# Side chains at a nanobody interface with a NUDIX hydrolase

The starting design is a 119-residue nanobody (VHH) whose three binding loops, CDR1 to CDR3, rest against a helix and adjoining loops of its target, a NUDIX hydrolase from Edaphocola (possibly a single domain). All structures and binding outcomes here come from computation, not measurement.

Target: MSTLFNVRVYGIVINEQQEVLLSEEQYGKHHFVKFPGGGLDYGEGAIECIHREFEEELCLRIKHCTHFYTTDFFQKSMMDDTQIISIYYIVELEEGQEIPAHSDTGILYFHPINESLESKLSLPIDKVVGRMLENKV

Starting nanobody: QVKLQESGGGLVQPGGSLRLSCASSVPVSSFIYMGWYRQAPGKQRELVAGITSRGRARYADSVKGRFTISRDDAKNTVFLQMNSLTTEDTAVYYCNAYTVRLGITEDYWGQGTQVTVSS

Folding the sequences together gives this model.
Amino acid sequence: MSTLFNVRVYGIVINEQQEVLLSEEQYGKHHFVKFPGGGLDYGEGAIECIHREFEEELCLRIKHCTHFYTTDFFQKSMMDDTQIISIYYIVELEEGQEIPAHSDTGILYFHPINESLESKLSLPIDKVVGRMLENKV
Amino acid sequence: QVKLQESGGGLVQPGGSLRLSCASSVPVSSFIYMGWYRQAPGKQRELVAGITSRGRARYADSVKGRFTISRDDAKNTVFLQMNSLTTEDTAVYYCNAYTVRLGITEDYWGQGTQVTVSS
């Protein structure tokens, strides 16, 4: 039985310098710059998902998260024949943690929230979120 | 109230092994993450090993290859198998778990179990 939907949950981490945490990842021949996060699995809620993804991929513990945006237009997966629903949270990390330079899936770094953010992001829905961040700061 | 109870600590010679257990009063599947931390005298509490609700484990560099975390959902218990122990592993070991409700993390800690590695 095939699924028609792929639900993804992403975290937006902003530091004191108004920079946002990005993940630069490689999947086969494809190279992506995106927000950290991953797929929602059966048996977990969206907030549980972002906590789990941050523990698994980044070794980071979240203190608090607040909903920011959920996809309000059709988005097809670049990887398979599914429709993507993406859910974005603003994430406050627990204190005293170091952001690793590498995750299991790529390279992590902070990027300024300015006019260059949208163009830095690879995927259409991430670019929409980038524009939203640029307008709110 | 969620309660975590550690057991299995004790005195062991260098090179020896111990298995720690952390029993939970609620299903371990309800936690996003469970982990073992340790605190030696005069030092800060540090992560030893952790395991997510999906069973993905992570280890501190100082214990990789020697320690194994695992969980048994049927027994509501998380285990830490500690092999090739050295005196640097001497500490009080604490079980930790957390849940999330309404976007807020709730941490739970056990009382700790002493591990002493001495010749």

Numbering is sequential along each chain, with no antibody scheme. CDR1 lies on the helix around target E48 to E55, CDR2 meets acidic residues including target E56 and D104, and CDR3 spans target I47 to R61. Each trial is compared with the parent sequence, the best design so far. Substitutions are always in the binder.

## The loops along the target helix

Trial 1. Is R54W with R56K an upgrade over the parent sequence?

Prediction: No, it is a large downgrade. In the parent's CDR2, R54 forms a salt bridge with target D41, despite lying near the positive target R52, and R56 pairs with target E57 and D104. The variant has no reliable pose. Tryptophan removes a charge and lysine offers fewer hydrogen-bond donors, so either may suit this acidic surface poorly.

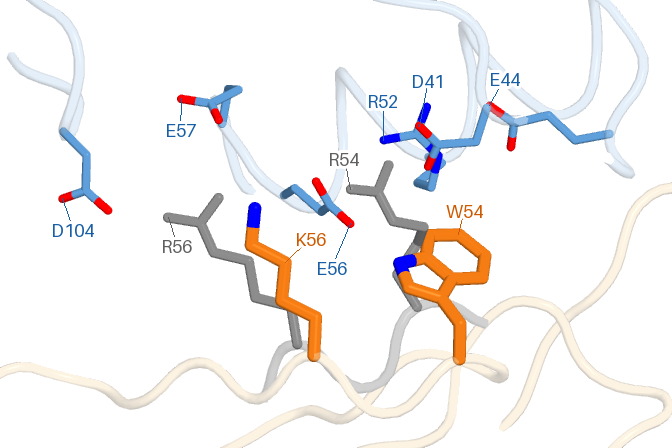
R54W and R56K near target D41, E57 and D104, with old side chains gray, new ones orange and target residues blue. Throughout, dashed lines are the polar contacts of just the one model drawn; some don't hold up in repeat predictions, and the text doesn't count them.

Trial 2. How does Y33D with T105M affect complex formation?

Prediction: Complex formation is strongly disfavoured. Binder Y33 in CDR1 rests on target E55, and binder T105 in CDR3 hydrogen-bonds to the backbone of target I62. The variant cannot be placed with confidence, plausibly because aspartate repels the glutamate or because methionine lacks threonine's hydroxyl.

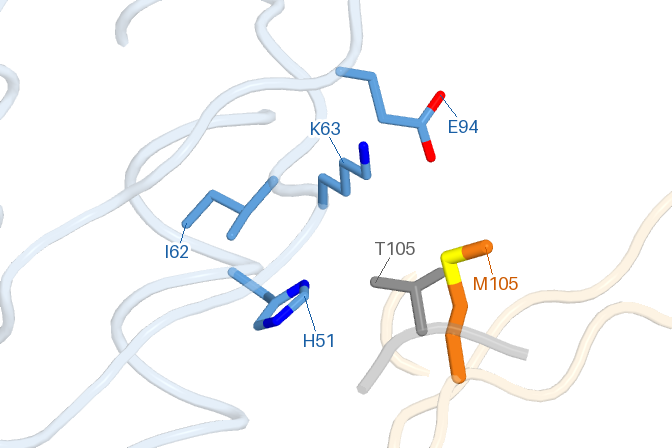
T105M beside target H51, I62 and K63.

Trial 3. Would dropping V100D with D107E from the panel mean missing a better binder?

Prediction: No, binding declines sharply. In CDR3, V100 covers target I47 and H51, while D107 pairs with target R61. No dependable pose remains. Glutamate keeps the charge at 107, so putting an acid against the nonpolar target I47 seems the likelier problem, though neither change is tested alone.

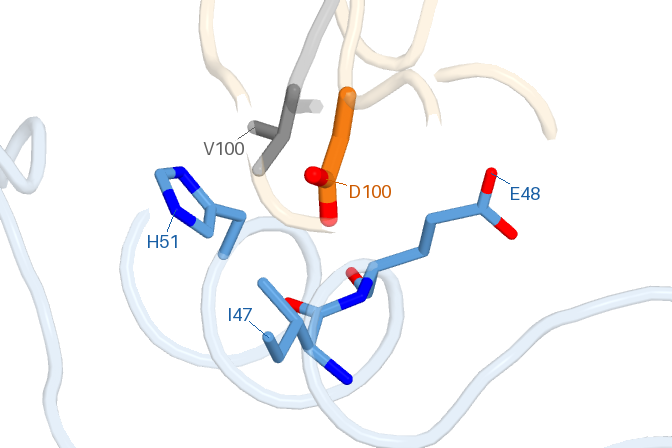
V100D laid onto the parent's pose, near target I47, E48 and H51.

Trial 4. Does I32N with T105S strengthen or weaken the complex?

Prediction: It weakens it greatly. Binder I32 in CDR1 lies across target E48, H51 and R52, and the variant's placement is uncertain. Serine keeps a hydroxyl that could reach the target I62 backbone, so the loss may owe more to asparagine replacing a nonpolar packing surface.

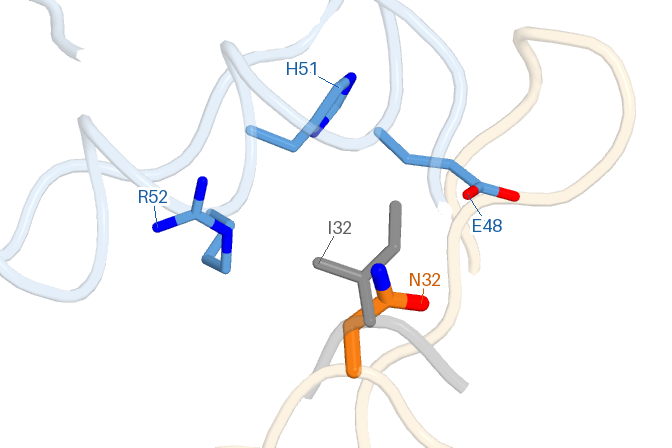
I32N against target E48, H51 and R52.

Trial 5. Is I32Y with T105M an upgrade?

Prediction: No, it is a steep downgrade, without a trustworthy pose. Tyrosine may fit poorly where isoleucine meets the target helix, and methionine cannot supply the hydroxyl that bonds to target I62. T105M also appears in trial 2, so it could account for both results.

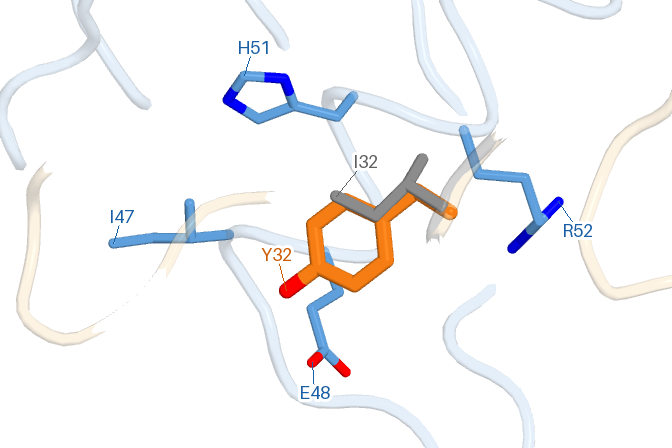
I32Y laid onto the parent's pose, beside target I47, E48, H51 and R52.

Trial 6. What does I32Y with V100D do to complex formation?

Prediction: It is heavily disfavoured. Binder I32 and V100 both lean on target H51, and this pair replaces their branched hydrocarbons with a large ring and a charge. No convincing pose emerges. Disrupted packing is a reasonable inference, but the blame cannot be divided.

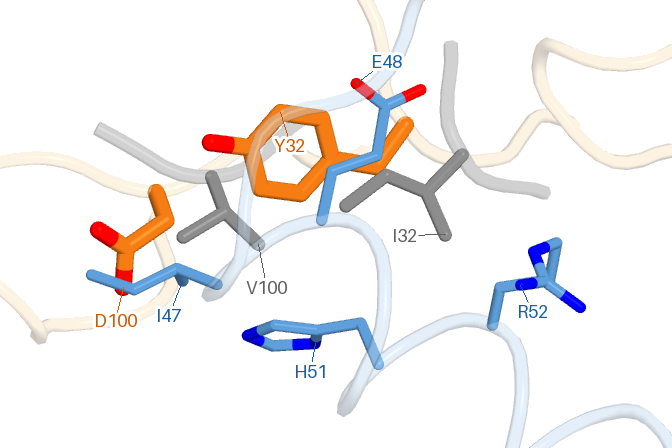
I32Y and V100D around target I47, E48, H51 and R52.

Trial 7. Would setting aside V100E with G103S mean overlooking a better binder?

Prediction: No, binding falls steeply, and the pose is unresolved. Glutamate, like aspartate, brings charge to where valine covers target I47 and H51. Binder G103 only grazes target I47 and K63 to C65, but serine could restrict a CDR3 backbone shape that glycine allows.

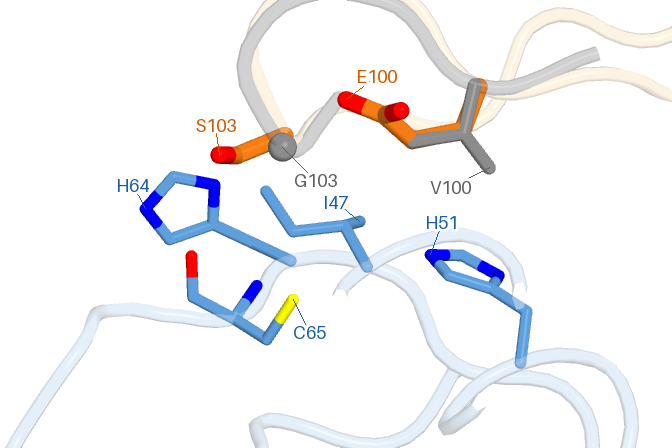
V100E and G103S near target I47, H51, H64 and C65.

Trial 8. Does T52A with V100F make the complex stronger or weaker?

Prediction: Much weaker. Binder T52 in CDR2 touches and hydrogen-bonds to target E56, and alanine lacks its hydroxyl. Phenylalanine keeps position 100 nonpolar but may be too large beside target I47 and H51. With no reliable pose, both explanations stay open.

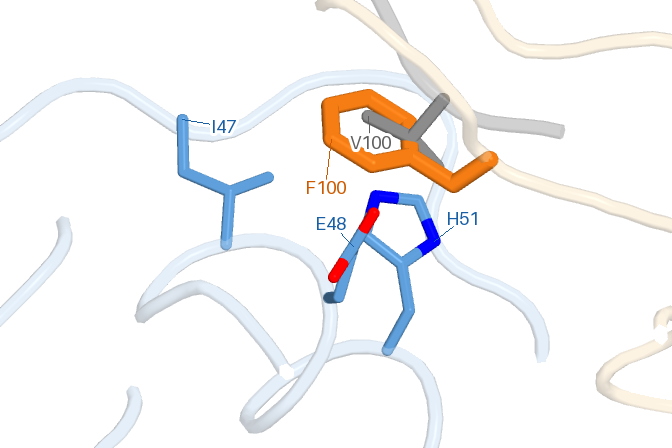
V100F beside target I47, E48 and H51.

## CDR2 and its neighbours

Trial 9. Is T52W with R54D an upgrade on the parent sequence?

Prediction: No, it is a major downgrade, and the variant finds no settled placement. Tryptophan puts bulk where threonine bonds to target E56. Aspartate reverses the charge that pairs with target D41, which probably outweighs any attraction to target R52.

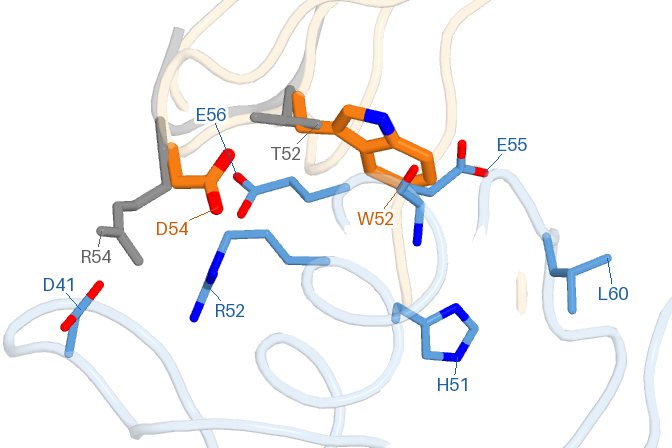
T52W and R54D laid onto the parent's pose, near target D41, R52, E55 and E56.

Trial 10. How does Y33G with T52S affect complex formation?

Prediction: Complex formation is strongly favoured. Binder G33 only brushes target E55, where tyrosine packed, and binder S52 rests on target E55 instead of bonding to E56. The pose shifts. Binder I32 leaves target E48 and R52 and gains E55, binder R54 trades target D41 for D104, and binder R56 gains packing on target L58.

Smaller side chains may let the loops settle into a better position, although neither substitution can take the credit alone. Both are carried forward in the new parent sequence.

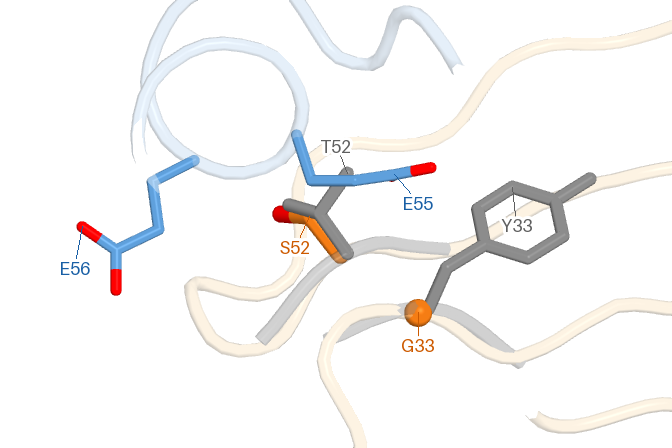
Y33G and T52S near target E55 and E56, with the old binder laid onto the new pose.

Trial 11. Would leaving out A57L with G103L mean missing a better binder?

Prediction: No, binding drops sharply. Binder A57 in CDR2 scarcely meets target C59, and binder G103 scarcely meets target I47. The variant has no dependable pose. Such light contacts explain little, though leucine could crowd the interface or alter a loop's shape.

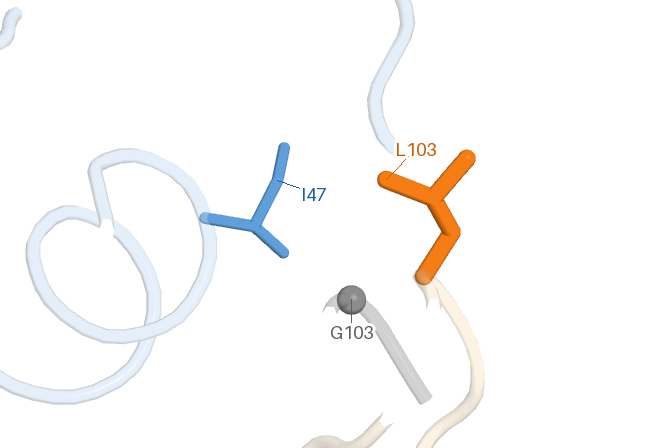
G103L beside target I47.

Trial 12. Does G50M with R56Q strengthen or weaken the complex?

Prediction: It weakens it. Binder R56 lies on target L58 and C59, bonds to the H102 backbone and pairs with D104. Neutral glutamine keeps only packing, on target E56 and C59. Methionine at CDR2 position 50 merely swaps a faint contact with target C59 for one with E55. The links from binder R54 to target D104 and binder N96 to target R61 also disappear. Lost charge pairing is a likely contributor.

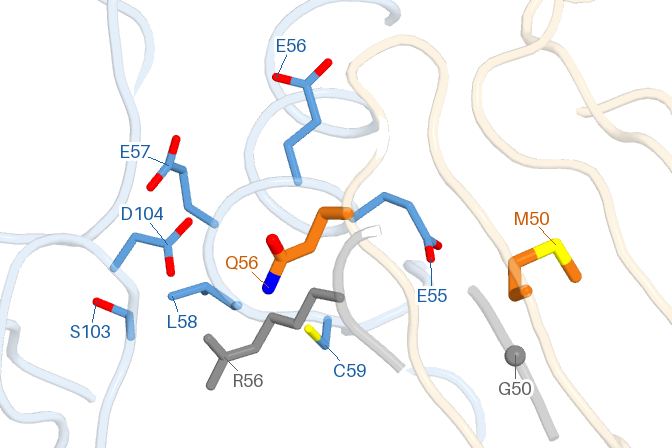
G50M and R56Q near target E55, E56, C59 and D104.

## CDR2 and CDR3 across the helix and adjoining loops

Trial 13. Is S52T with L102F an upgrade?

Prediction: No, it is a large downgrade. Neither leucine nor phenylalanine at CDR3 position 102 holds a steady target contact here. Threonine touches target E56 as well as E55, and the gains of trial 10 unravel: binder I32 returns from target E55 to R52, binder R54 loses target D104, and binder R56 loses target L58. Threonine's extra methyl may obstruct the shifted pose.

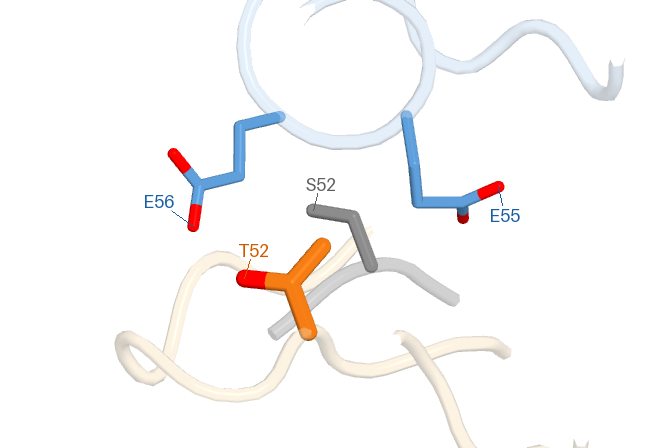
S52T beside target E55 and E56.

Trial 14. What does R58L with D107Q do to complex formation?

Prediction: It is disfavoured. Binder R58 in CDR2 pairs with target E55 and hydrogen-bonds to Q97 and the C59 backbone. Leucine offers only packing, on target E55 and C59 to R61. Glutamine at 107 loses the salt bridge to target R61 and finds no steady partner.

The pose shifts, taking binder I32 from target H51 and E55 to E48, and binder S52 off target E55. New hydrogen bonds, from the binder M34 backbone to target R61 and from binder Y37 to target E94, apparently do not compensate.

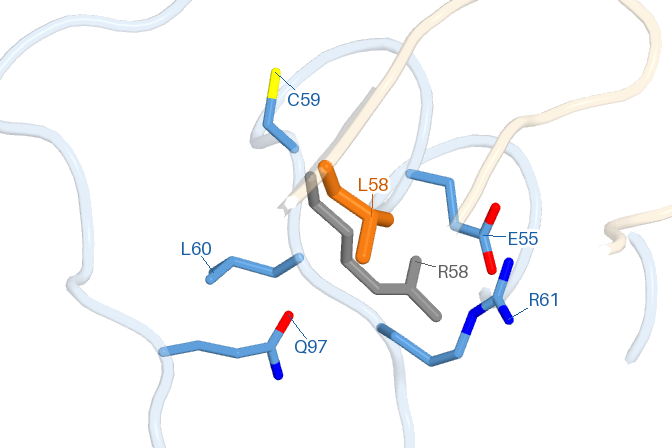
R58L near target E55, C59, R61 and Q97, with the old binder laid onto the new pose.

Trial 15. Would dropping A57V with N96D mean losing a better binder?

Prediction: No, binding declines. Valine, like alanine, only grazes target C59. In CDR3, aspartate turns N96's hydrogen bond with target R61 into a salt bridge, and binder R56 gains packing on target E57. However, binder R54 loses its bridge to target D104, and framework K64 its bridge to target E98. One attractive local pairing can accompany a poorer interface overall.

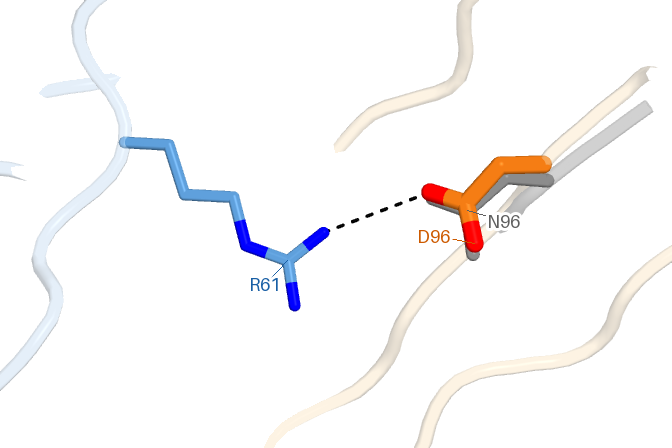
N96D beside target R61.

Trial 16. Does R58N with L102F strengthen or weaken the complex?

Prediction: It strengthens it. Asparagine gives up arginine's links to target E55 and Q97, but stays against C59 and hydrogen-bonds to the backbones of C59 and E98. Its short amide seems well suited to these target loops. Binder F102 gains a hydrogen bond to target E48 through its backbone, and binder S52 moves from target E55 to C59.

L102F also appears in trial 13 without that bond, so its effect seems to depend on context. Both substitutions are carried forward in the new parent sequence.

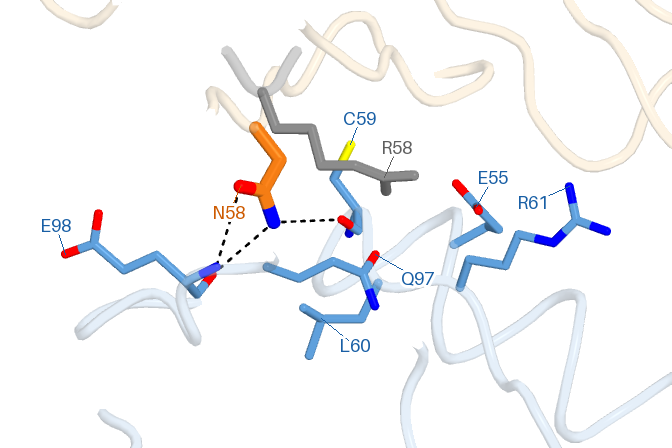
R58N near target E55, C59, Q97 and E98.

Trial 17. Is S52F with Y98S an upgrade over the parent sequence?

Prediction: No, it is a severe downgrade, with no credible pose. Phenylalanine may crowd the spot where serine meets target C59. Binder Y98 in CDR3 hydrogen-bonds to target E55 and rests on E55 and R61, a reach that serine probably cannot match.

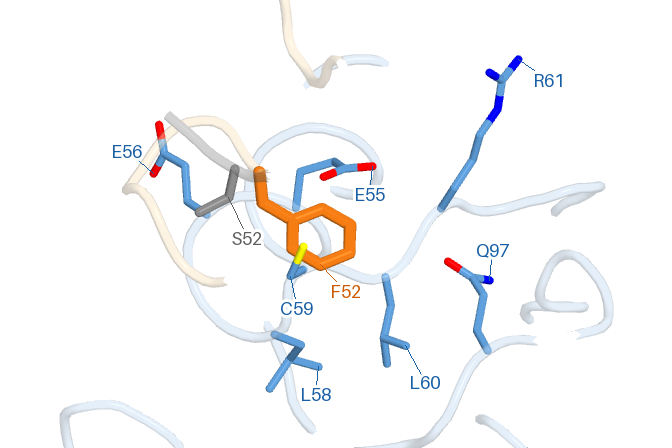
S52F laid onto the parent's pose, near target E55, L58 and C59.

## The interface as a whole

The best design comes from trial 16 and carries Y33G, T52S, R58N and L102F. It is predicted to bind far better than the starting design, with moderate confidence in its interface.

Final nanobody: QVKLQESGGGLVQPGGSLRLSCASSVPVSSFIGMGWYRQAPGKQRELVAGISSRGRANYADSVKGRFTISRDDAKNTVFLQMNSLTTEDTAVYYCNAYTVRFGITEDYWGQGTQVTVSS

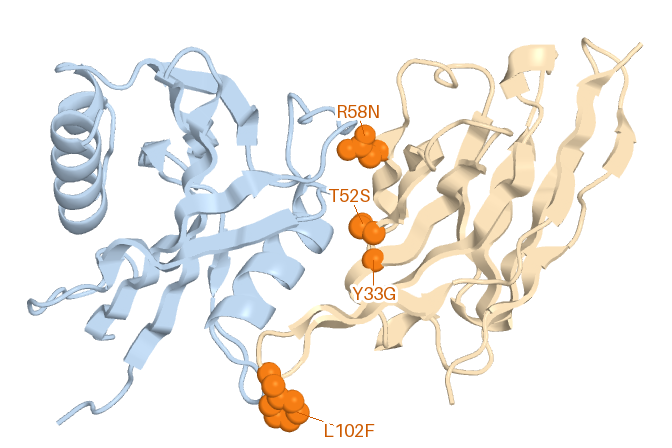
The final complex, with the target pale blue, the binder pale orange and side chains that differ from the start as orange spheres.

Because substitutions come in pairs, preferences at single positions remain inferences. On the helix, the predictions favor compact nonpolar side chains at binder 32 and 100, flanking target H51, and tyrosine at 98 across target E55 and R61. They favor glycine at 33 together with serine at 52, and the backbones of binder F102 and G103 bonding to target E48.

The acidic patch of target E56, E57 and D104 is best matched by arginines at binder 54 and 56, and the backbones of target C59 and E98 by asparagine at 58. Binder N96 and D107 hold target R61, while framework K64 pairs with target E98, although framework D61 brings a like charge close by.

The predictions argue against bulk at binder 52, acids or a large ring at 100, replacing glycine at 103, and removing the positive charges at 54 and 56 or the negative one at 107.